# Paired mutations in a nanobody against a helix-turn-helix protein

A tyrosine stood out from one helix of the target, an HTH domain-containing protein from Eubacteriales. Beside it lay a largely hydrophobic patch, with polar and positively charged side chains on either side.

Target sequence: MTGKLSTFERRIEILFFIISSKKVTLSELSKRYSVHKNTVYNDITFLGRYAPIRAKSGVNGGIFLMEDYHNRVFRYLSYDEERVLTEIIDTLDQPEKNIVSNIINKFSMPKTAI

Starting nanobody sequence: QVQLQESGGGLVQAGGSLRLSCAASGSTSSIDIMGWYRQAPGKEREQVAGISRFGLTIYADSVKGRFTISRDNDTVYLQMNSLKPEDTAVYYCAAWRVRPGSDSHEPDYWGQGTQVTVSS

Computed backbone of the complex, before any changes:
Amino acid sequence: MTGKLSTFERRIEILFFIISSKKVTLSELSKRYSVHKNTVYNDITFLGRYAPIRAKSGVNGGIFLMEDYHNRVFRYLSYDEERVLTEIIDTLDQPEKNIVSNIINKFSMPKTAI
Amino acid sequence: QVQLQESGGGLVQAGGSLRLSCAASGSTSSIDIMGWYRQAPGKEREQVAGISRFGLTIYADSVKGRFTISRDNDTVYLQMNSLKPEDTAVYYCAAWRVRPGSDSHEPDYWGQGTQVTVSS
Repeated sequence: MTGKLSTFERRIEILFFIISSKKVTLSELSKRYSVHKNTVYNDITFLGRYAPIRAKSGVNGGIFLMEDYHNRVFRYLSYDEERVLTEIIDTLDQPEKNIVSNIINKFSMPKTAI
Repeated sequence: QVQLQESGGGLVQAGGSLRLSCAASGSTSSIDIMGWYRQAPGKEREQVAGISRFGLTIYADSVKGRFTISRDNDTVYLQMNSLKPEDTAVYYCAAWRVRPGSDSHEPDYWGQGTQVTVSS
């Protein structure tokens, strides 16, 4: 079996890659995940429904998150990001459900029961 | 349902320019991508360009640098410059929603097409 990441796994990894990067391109993502540019184009388009992804066209263009988002996500998921991941988890079967659950656990803002 | 209406096709000399428009109506809030496909005689329909709701564009290699796609709400435009005879085709507006967990690239909606003819 030569398959690597499921569509869900790849999309989640792309989100965190963009969070940790200043700017990325479709070409970079295509190479990174060994998929056609149209595949990562769809991935980014899907993610942009839920995260504040922006695109600048042209030679110096790229894909990025709004700056305010970088500061929050570098430490923790935003409320909207956690909500989106929680909604996605409801549509998943194992083992993907466990993978997304672990991502939420690692990056969720601490919740005070107090 | 979504309806797509193209306009702007026609006859132009090689090296010339045309601007295509496509207006979407109906349940347009569910659309993630609008774009253009083309089909030349005897060939398969191919993607020309696409644009997402947040402005991310994609182009076929054969048109990159010559064609520019843009979007204003539910209307998409294709500016075609430096046209070549090999750009002659029926151009179709297309729209789709990206599904969770699917790598499918198939458009959900198609326009009726507009003829573009580039004379040499």

Residues were numbered sequentially along each chain, without an antibody numbering scheme. All structures were computed rather than measured, so every effect on binding should be read as a prediction.

In the starting model, the binder's CDR1 and CDR2 loops gathered around that tyrosine, target Tyr41, while CDR3 reached toward target Arg10 and Arg11. Each design added mutations to the current lead, initially the starting nanobody, and was compared with it. Mutations were carried forward only when the design came out ahead.

## Design 1: leucine in place of Ile51, glutamine in place of Ile58

These CDR2 mutations were predicted to be harmful, and no reliable pose emerged. Ile51 had hydrogen-bonded through its backbone to target Tyr41, while Ile58 had rested against target Lys37, Asn38 and Tyr41. Polar glutamine may have covered that surface less well.

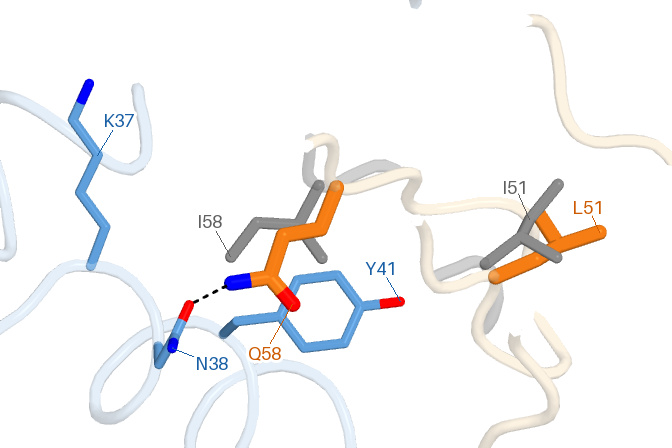
Glutamine in place of Ile58 and leucine in place of Ile51 near target Lys37, Asn38 and Tyr41, with old side chains gray, new ones orange and target residues blue. The close-ups each come from a single predicted structure, whose polar contacts are dashed; the text goes by what most predictions agree on, which may be fewer bonds.

## Design 2: glutamine in place of Gly55, arginine in place of Pro100

The pair was predicted to be neutral and was not kept. In CDR2, glutamine only grazed target Ala55, as glycine had. In CDR3, arginine lay against target Phe46, its aliphatic stem presumably substituting for the proline ring.

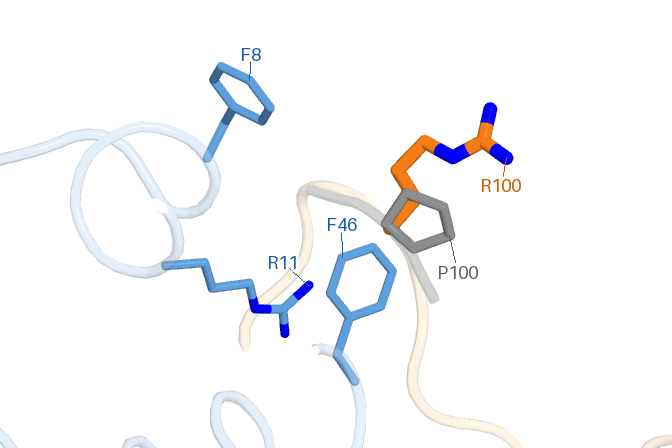
Arginine in place of Pro100, with target Phe8, Arg11 and Phe46.

## Design 3: tyrosine in place of Asp32, glutamine in place of Asp103

Together these were predicted to be strongly deleterious, leaving the pose uncertain. Asp32 in CDR1 had formed a salt bridge with target Arg49, and Asp103 in CDR3 another with target Arg10. Uncharged replacements could supply neither.

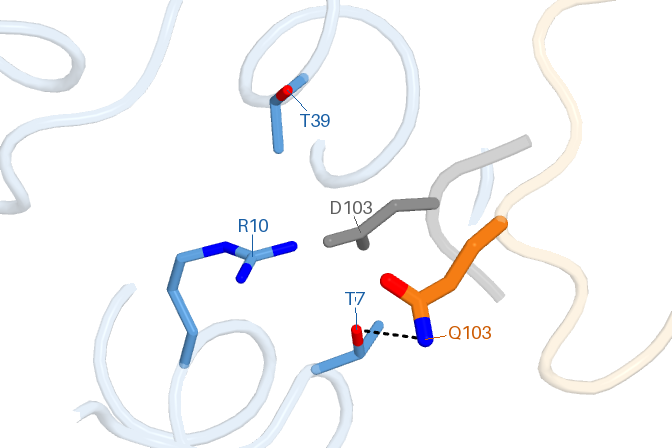
Glutamine in place of Asp103, with target Thr7, Arg10 and Thr39.

## Design 4: threonine in place of Asp32, phenylalanine in place of Gly101

The combination was predicted to be very harmful and gave no dependable pose. Threonine lacked the charge to pair with target Arg49. Gly101 had only skimmed target Thr7 and Arg11, but a large ring might have disturbed the shape of CDR3.

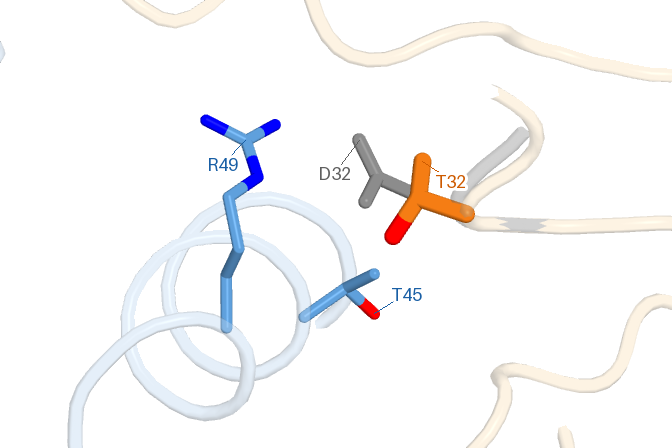
Threonine in place of Asp32, overlaid on the earlier pose, with target Thr45 and Arg49.

## Design 5: aspartate in place of Ser52, tyrosine in place of His105

This design was predicted to be beneficial and became the current lead. Asp52 in CDR2 kept serine's backbone hydrogen bond to target Tyr41 and added packing and a hydrogen bond with target Thr45, whose hydroxyl suits a carboxylate.

In CDR3, His105 had touched target Asn38 and Thr39 and hydrogen-bonded to Asn42. Tyr105 instead lay against target His36 and Asn38, while binder Trp96 took up bonding to Asn42. Binder Phe54 lost contact with target Ile44, Thr45 and Ile53. The gain could not be assigned to either mutation alone.

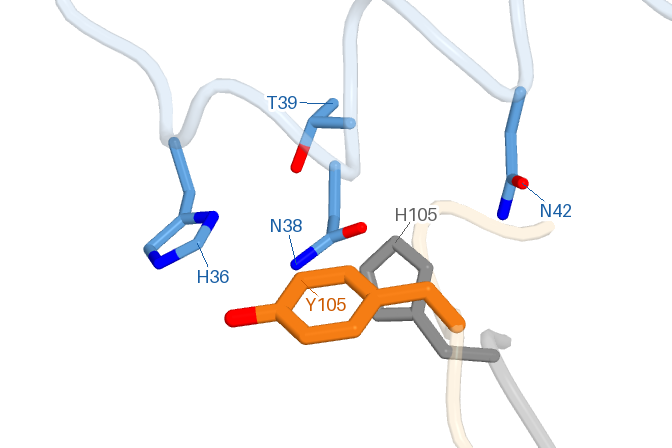
Tyrosine in place of His105, with target His36, Asn38, Thr39 and Asn42.

## Design 6: asparagine in place of Phe54, phenylalanine in place of Tyr59

Both CDR2 mutations entered the current lead, as the pair was predicted to be helpful. Phe54 had leaned on target Gly48 and Arg49, whereas Asn54 only brushed target Gly48 and Ile53. Phe59 made a backbone hydrogen bond to target Lys37, which Tyr59 had by then scarcely touched, and binder Leu56 gained contact with target Ala55. The loop may have settled better, although the contacts did not clearly explain the gain.

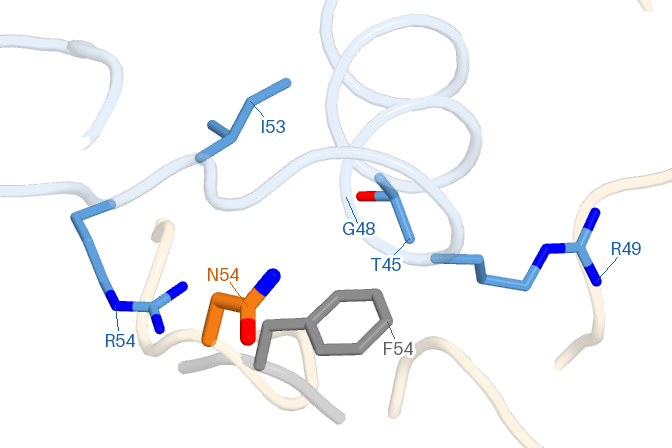
Asparagine in place of Phe54, with target Thr45, Gly48, Arg49, Ile53 and Arg54.

## Design 7: tyrosine in place of Leu56, leucine in place of Val98

These larger side chains were predicted to be severely deleterious, and no convincing pose remained. Leu56 in CDR2 had nestled among target Tyr41, Ile44, Ala55 and Ile63, where tyrosine was perhaps too bulky. Val98 in CDR3 had sat against target Asn42, Thr45 and Phe46.

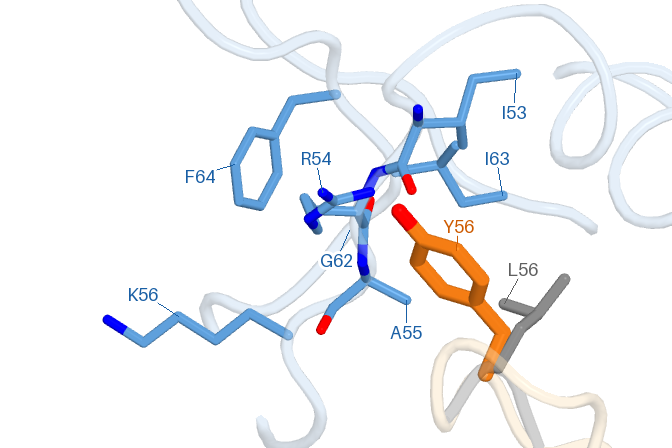
Tyrosine in place of Leu56, overlaid on the earlier pose, with target residues including Ile53, Ala55 and Ile63.

## Design 8: leucine in place of Phe59, phenylalanine in place of Tyr105

The exchange was predicted to be harmful. Phe105 extended its packing from target Asn38 to Tyr41 and Asn42, but Leu59 lost the backbone hydrogen bond to target Lys37, and binder Trp96 lost its bond to Asn42. Added packing apparently did not repay the polar losses.

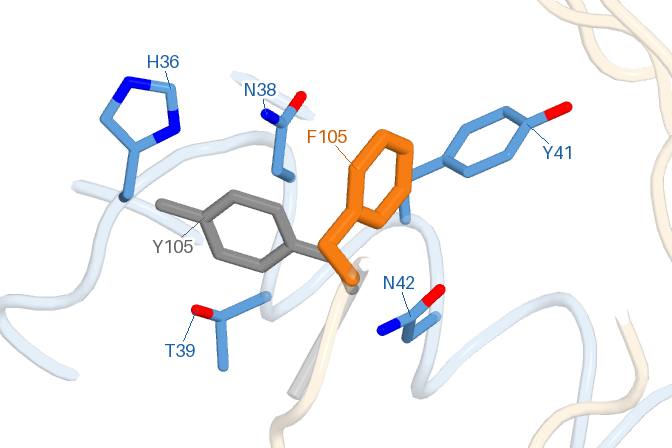
Phenylalanine in place of Tyr105, with target His36, Asn38, Thr39, Tyr41 and Asn42.

## Design 9: aspartate in place of Arg97, isoleucine in place of Pro100

These CDR3 mutations were predicted to be highly deleterious, with no trustworthy pose. Arg97 had sat near the like charge of target Arg49, so aspartate looked attractive, while Pro100 had rested on target Phe46. Those contacts did not account for the result, particularly since arginine had been tolerated in place of the proline.

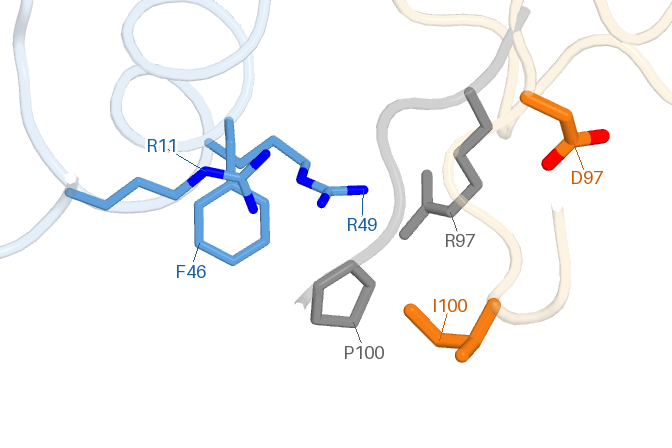
Isoleucine in place of Pro100 and aspartate in place of Arg97, overlaid on the earlier pose, with target Arg11, Phe46 and Arg49.

## Design 10: glycine in place of Asp32, histidine in place of Ser102

The pairing was predicted to be very harmful, and its placement was unresolved. Glycine removed the side chain that had met target Thr45 and Arg49. Histidine may also have crowded the CDR3 segment where Ser102's backbone bonded to target Arg11.

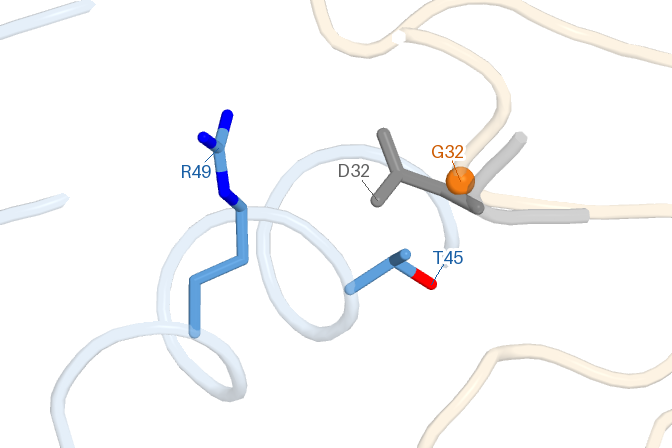
Glycine in place of Asp32, with target Thr45 and Arg49.

## Design 11: alanine in place of Ile33, threonine in place of Asp52

The effect was predicted to be strongly deleterious. Ile33 in CDR1 had covered target Tyr41 and Thr45, but alanine hardly reached Tyr41. Thr52 touched both residues without making aspartate's hydrogen bonds, and a new backbone bond from binder Gly50 to Tyr41 evidently did not compensate.

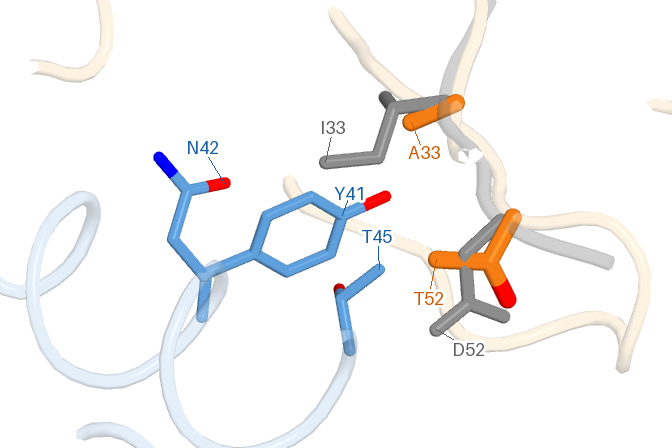
Threonine in place of Asp52 and alanine in place of Ile33, with target Tyr41, Asn42 and Thr45.

## Design 12: alanine in place of Asp32, valine in place of Ile51

Shortening both side chains was predicted to be very harmful and left no credible pose. Alanine could not form the salt bridge to target Arg49. Valine might have shifted the CDR2 backbone that bonded to target Tyr41.

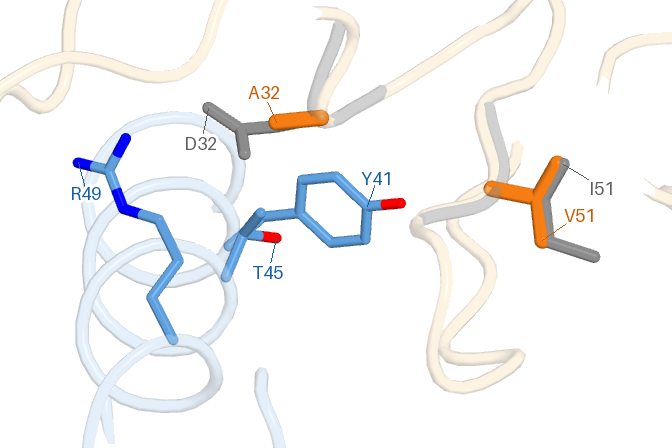
Alanine in place of Asp32 and valine in place of Ile51, overlaid on the earlier pose, with target Tyr41, Thr45 and Arg49.

## Design 13: valine in place of Ile51, phenylalanine in place of Ser102

This pair was predicted to be severely deleterious, and the pose was uncertain. The original residues had bonded through their backbones, Ile51 to target Tyr41 and Ser102 to target Arg11. Their side chains may therefore have mattered indirectly, by shaping the loops.

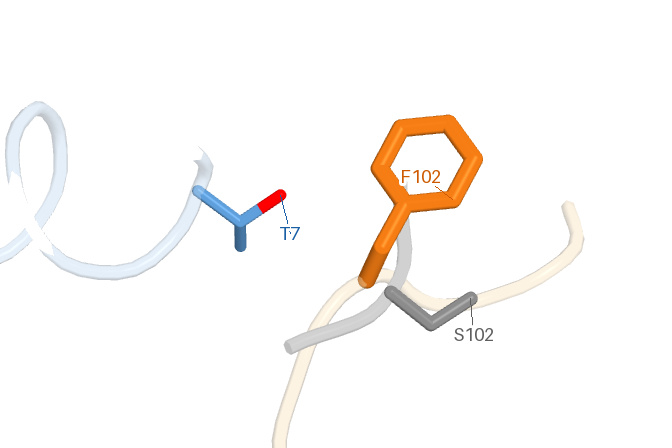
Phenylalanine in place of Ser102, overlaid on the earlier pose, with target Thr7.

## Design 14: leucine in place of Val98, threonine in place of Tyr105

The two CDR3 mutations were predicted to be harmful. Leu98 preserved valine's packing and its backbone bond to target Arg49, and Thr105 still touched target Asn38. The cost perhaps arose elsewhere, as binder Trp96 lost its bond to target Asn42 and binder Asp32 left target Thr45. Because a pose survived with Leu98, Tyr56 seemed the likelier problem in design 7.

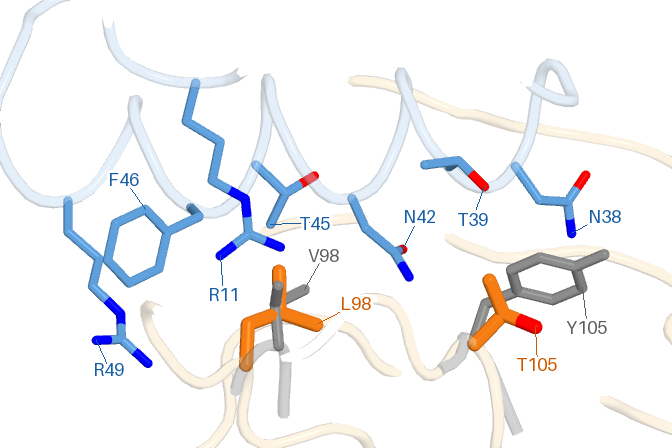
Leucine in place of Val98 and threonine in place of Tyr105, with target residues including Asn38, Asn42, Thr45, Phe46 and Arg49.

## Design 15: isoleucine in place of Leu56, arginine in place of Trp96

Predicted to be beneficial, this design became the current lead. Ile56 kept leucine's contacts and also reached target Ile53 and Arg54, suggesting that its branching fitted the strand surface better. In CDR3, Trp96 had hydrogen-bonded to target Asn42, whereas Arg96 bonded to Asn38 as well, as a long side chain rich in donors can. Binder Ile58 also gained contact with target Leu26. Either mutation, or both, could have produced the improvement.

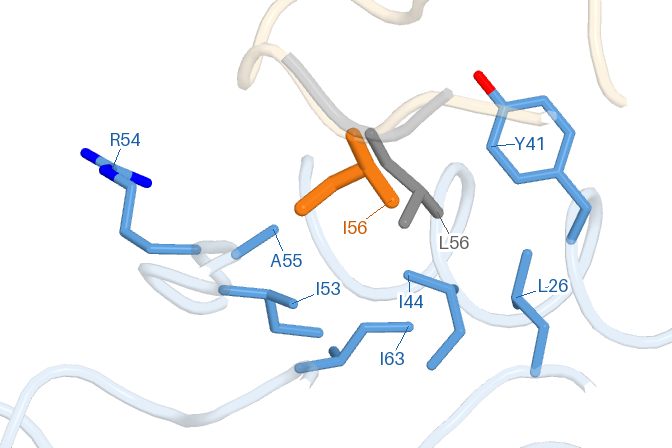
Isoleucine in place of Leu56, with target Leu26, Tyr41, Ile44, Ile53, Arg54, Ala55 and Ile63.

## Design 16: leucine in place of Ile56, proline in place of Tyr105

These mutations were predicted to be very harmful. Leucine touched target Leu26 but gave up Ile53 and Arg54. Proline abandoned tyrosine's contacts with target His36 and Asn38 and only grazed Asn42. It may also have distorted CDR3, since binder Arg96 lost its bond to Asn38 and binder Pro100 its backbone bond to target Arg11.

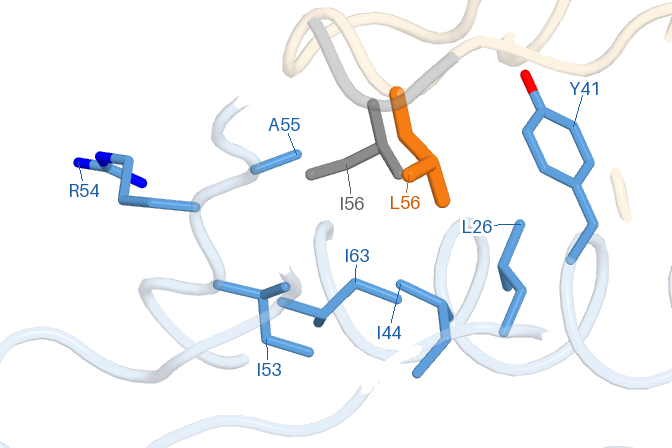
Leucine in place of Ile56, with target residues including Leu26, Tyr41, Ile53 and Arg54.

## Design 17: valine in place of Thr57, arginine in place of Asp103

The result was predicted to be highly deleterious, with no reliable pose. Thr57 in CDR2 had made only glancing contact with target Leu26 and Tyr41. The charge reversal was the more plausible cause, because it set arginine against target Arg10, aspartate's salt-bridge partner.

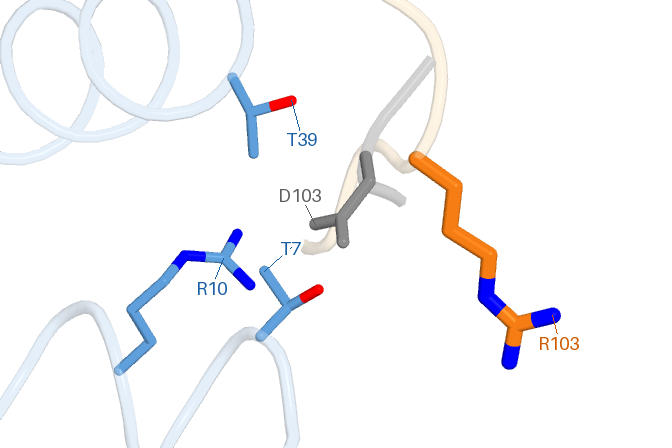
Arginine in place of Asp103, with target Thr7, Arg10 and Thr39.

## Design 18: leucine in place of Ile56, arginine in place of Tyr105

This combination was predicted to be harmful. Leucine again lost target Ile53 and Arg54, while Arg105 kept target Asn38 but not His36. Binder Asn54 lost a hydrogen bond to the backbone of target Gly48, and binder Arg96 its bond to Asn38. The penalty was milder than in design 16, suggesting that arginine suited position 105 better than proline.

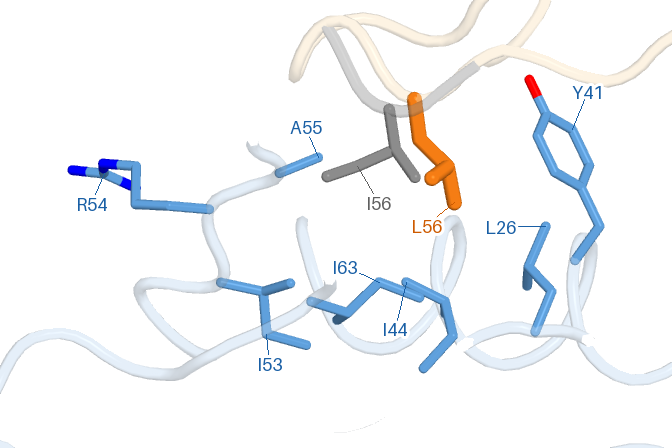
Leucine in place of Ile56, with target residues including Tyr41, Ile44, Ala55 and Ile63.

## Design 19: histidine in place of Gly101, asparagine in place of Asp103

These CDR3 mutations were predicted to be strongly deleterious. Histidine found no lasting contact where glycine had skimmed target Thr7. Asn103 hydrogen-bonded to target Thr7 and Arg10 but could not form a salt bridge. Binder Asp32 also lost its bridge to target Arg49, and binder Ile51 its bond to target Tyr41, suggesting a wider loosening.

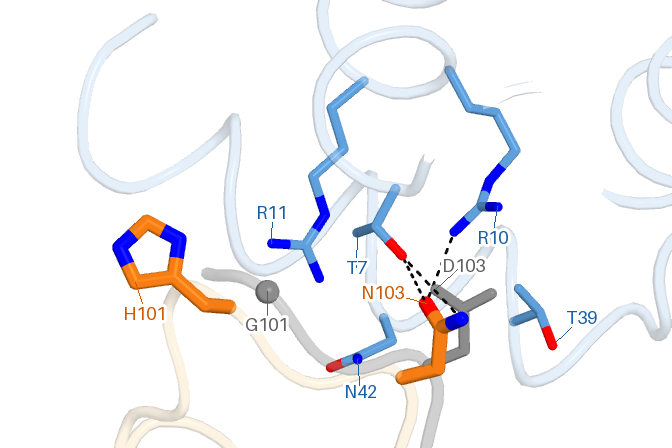
Asparagine in place of Asp103 and histidine in place of Gly101, with target Thr7, Arg10, Arg11, Thr39 and Asn42.

## The accumulated mutations

Design 15 was the best overall, carrying Asp52, Asn54, Ile56, Phe59, Arg96 and Tyr105. It was predicted to be far better than the starting nanobody, although its modeled interface was only moderately certain.

Final nanobody sequence: QVQLQESGGGLVQAGGSLRLSCAASGSTSSIDIMGWYRQAPGKEREQVAGIDRNGITIFADSVKGRFTISRDNDTVYLQMNSLKPEDTAVYYCAARRVRPGSDSYEPDYWGQGTQVTVSS

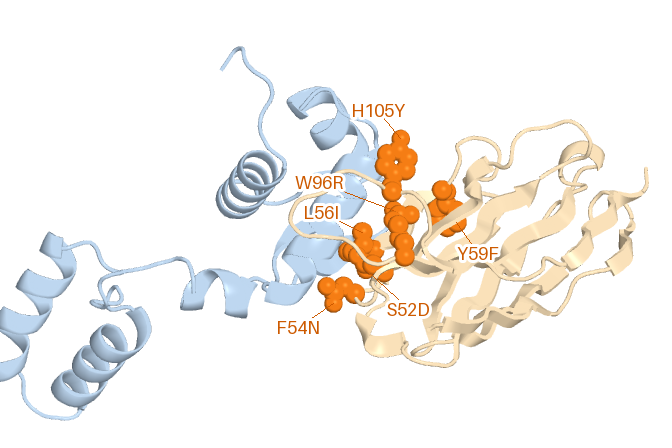
The final complex, with the target pale blue, the binder pale orange and side chains that differ from the start as orange spheres.

## What the predictions favored

The models favored aliphatic cover for target Tyr41, supplied by binder Ile33, Ile56 and Ile58, with Ile56 extending into the patch around target Ile44, Ala55 and Ile63. Binder Val98 and Pro100 covered the helix from target Asn42 to Phe46. The polar surface was best served by aspartate at binder position 52 for target Thr45, arginine at 96 for target Asn38 and Asn42, and tyrosine at 105 against target His36 and Asn38.

Acidic partners for the target's arginines were consistently favored. Every design that replaced binder Asp32, facing Arg49, or Asp103, facing Arg10, was predicted to be much worse. The predictions also argued against replacing binder Ile51, shrinking Ile33, placing tyrosine at 56 or proline at 105, and adding bulk at 101 or 102. Because mutations always came in pairs, these preferences remained inferences about the individual positions.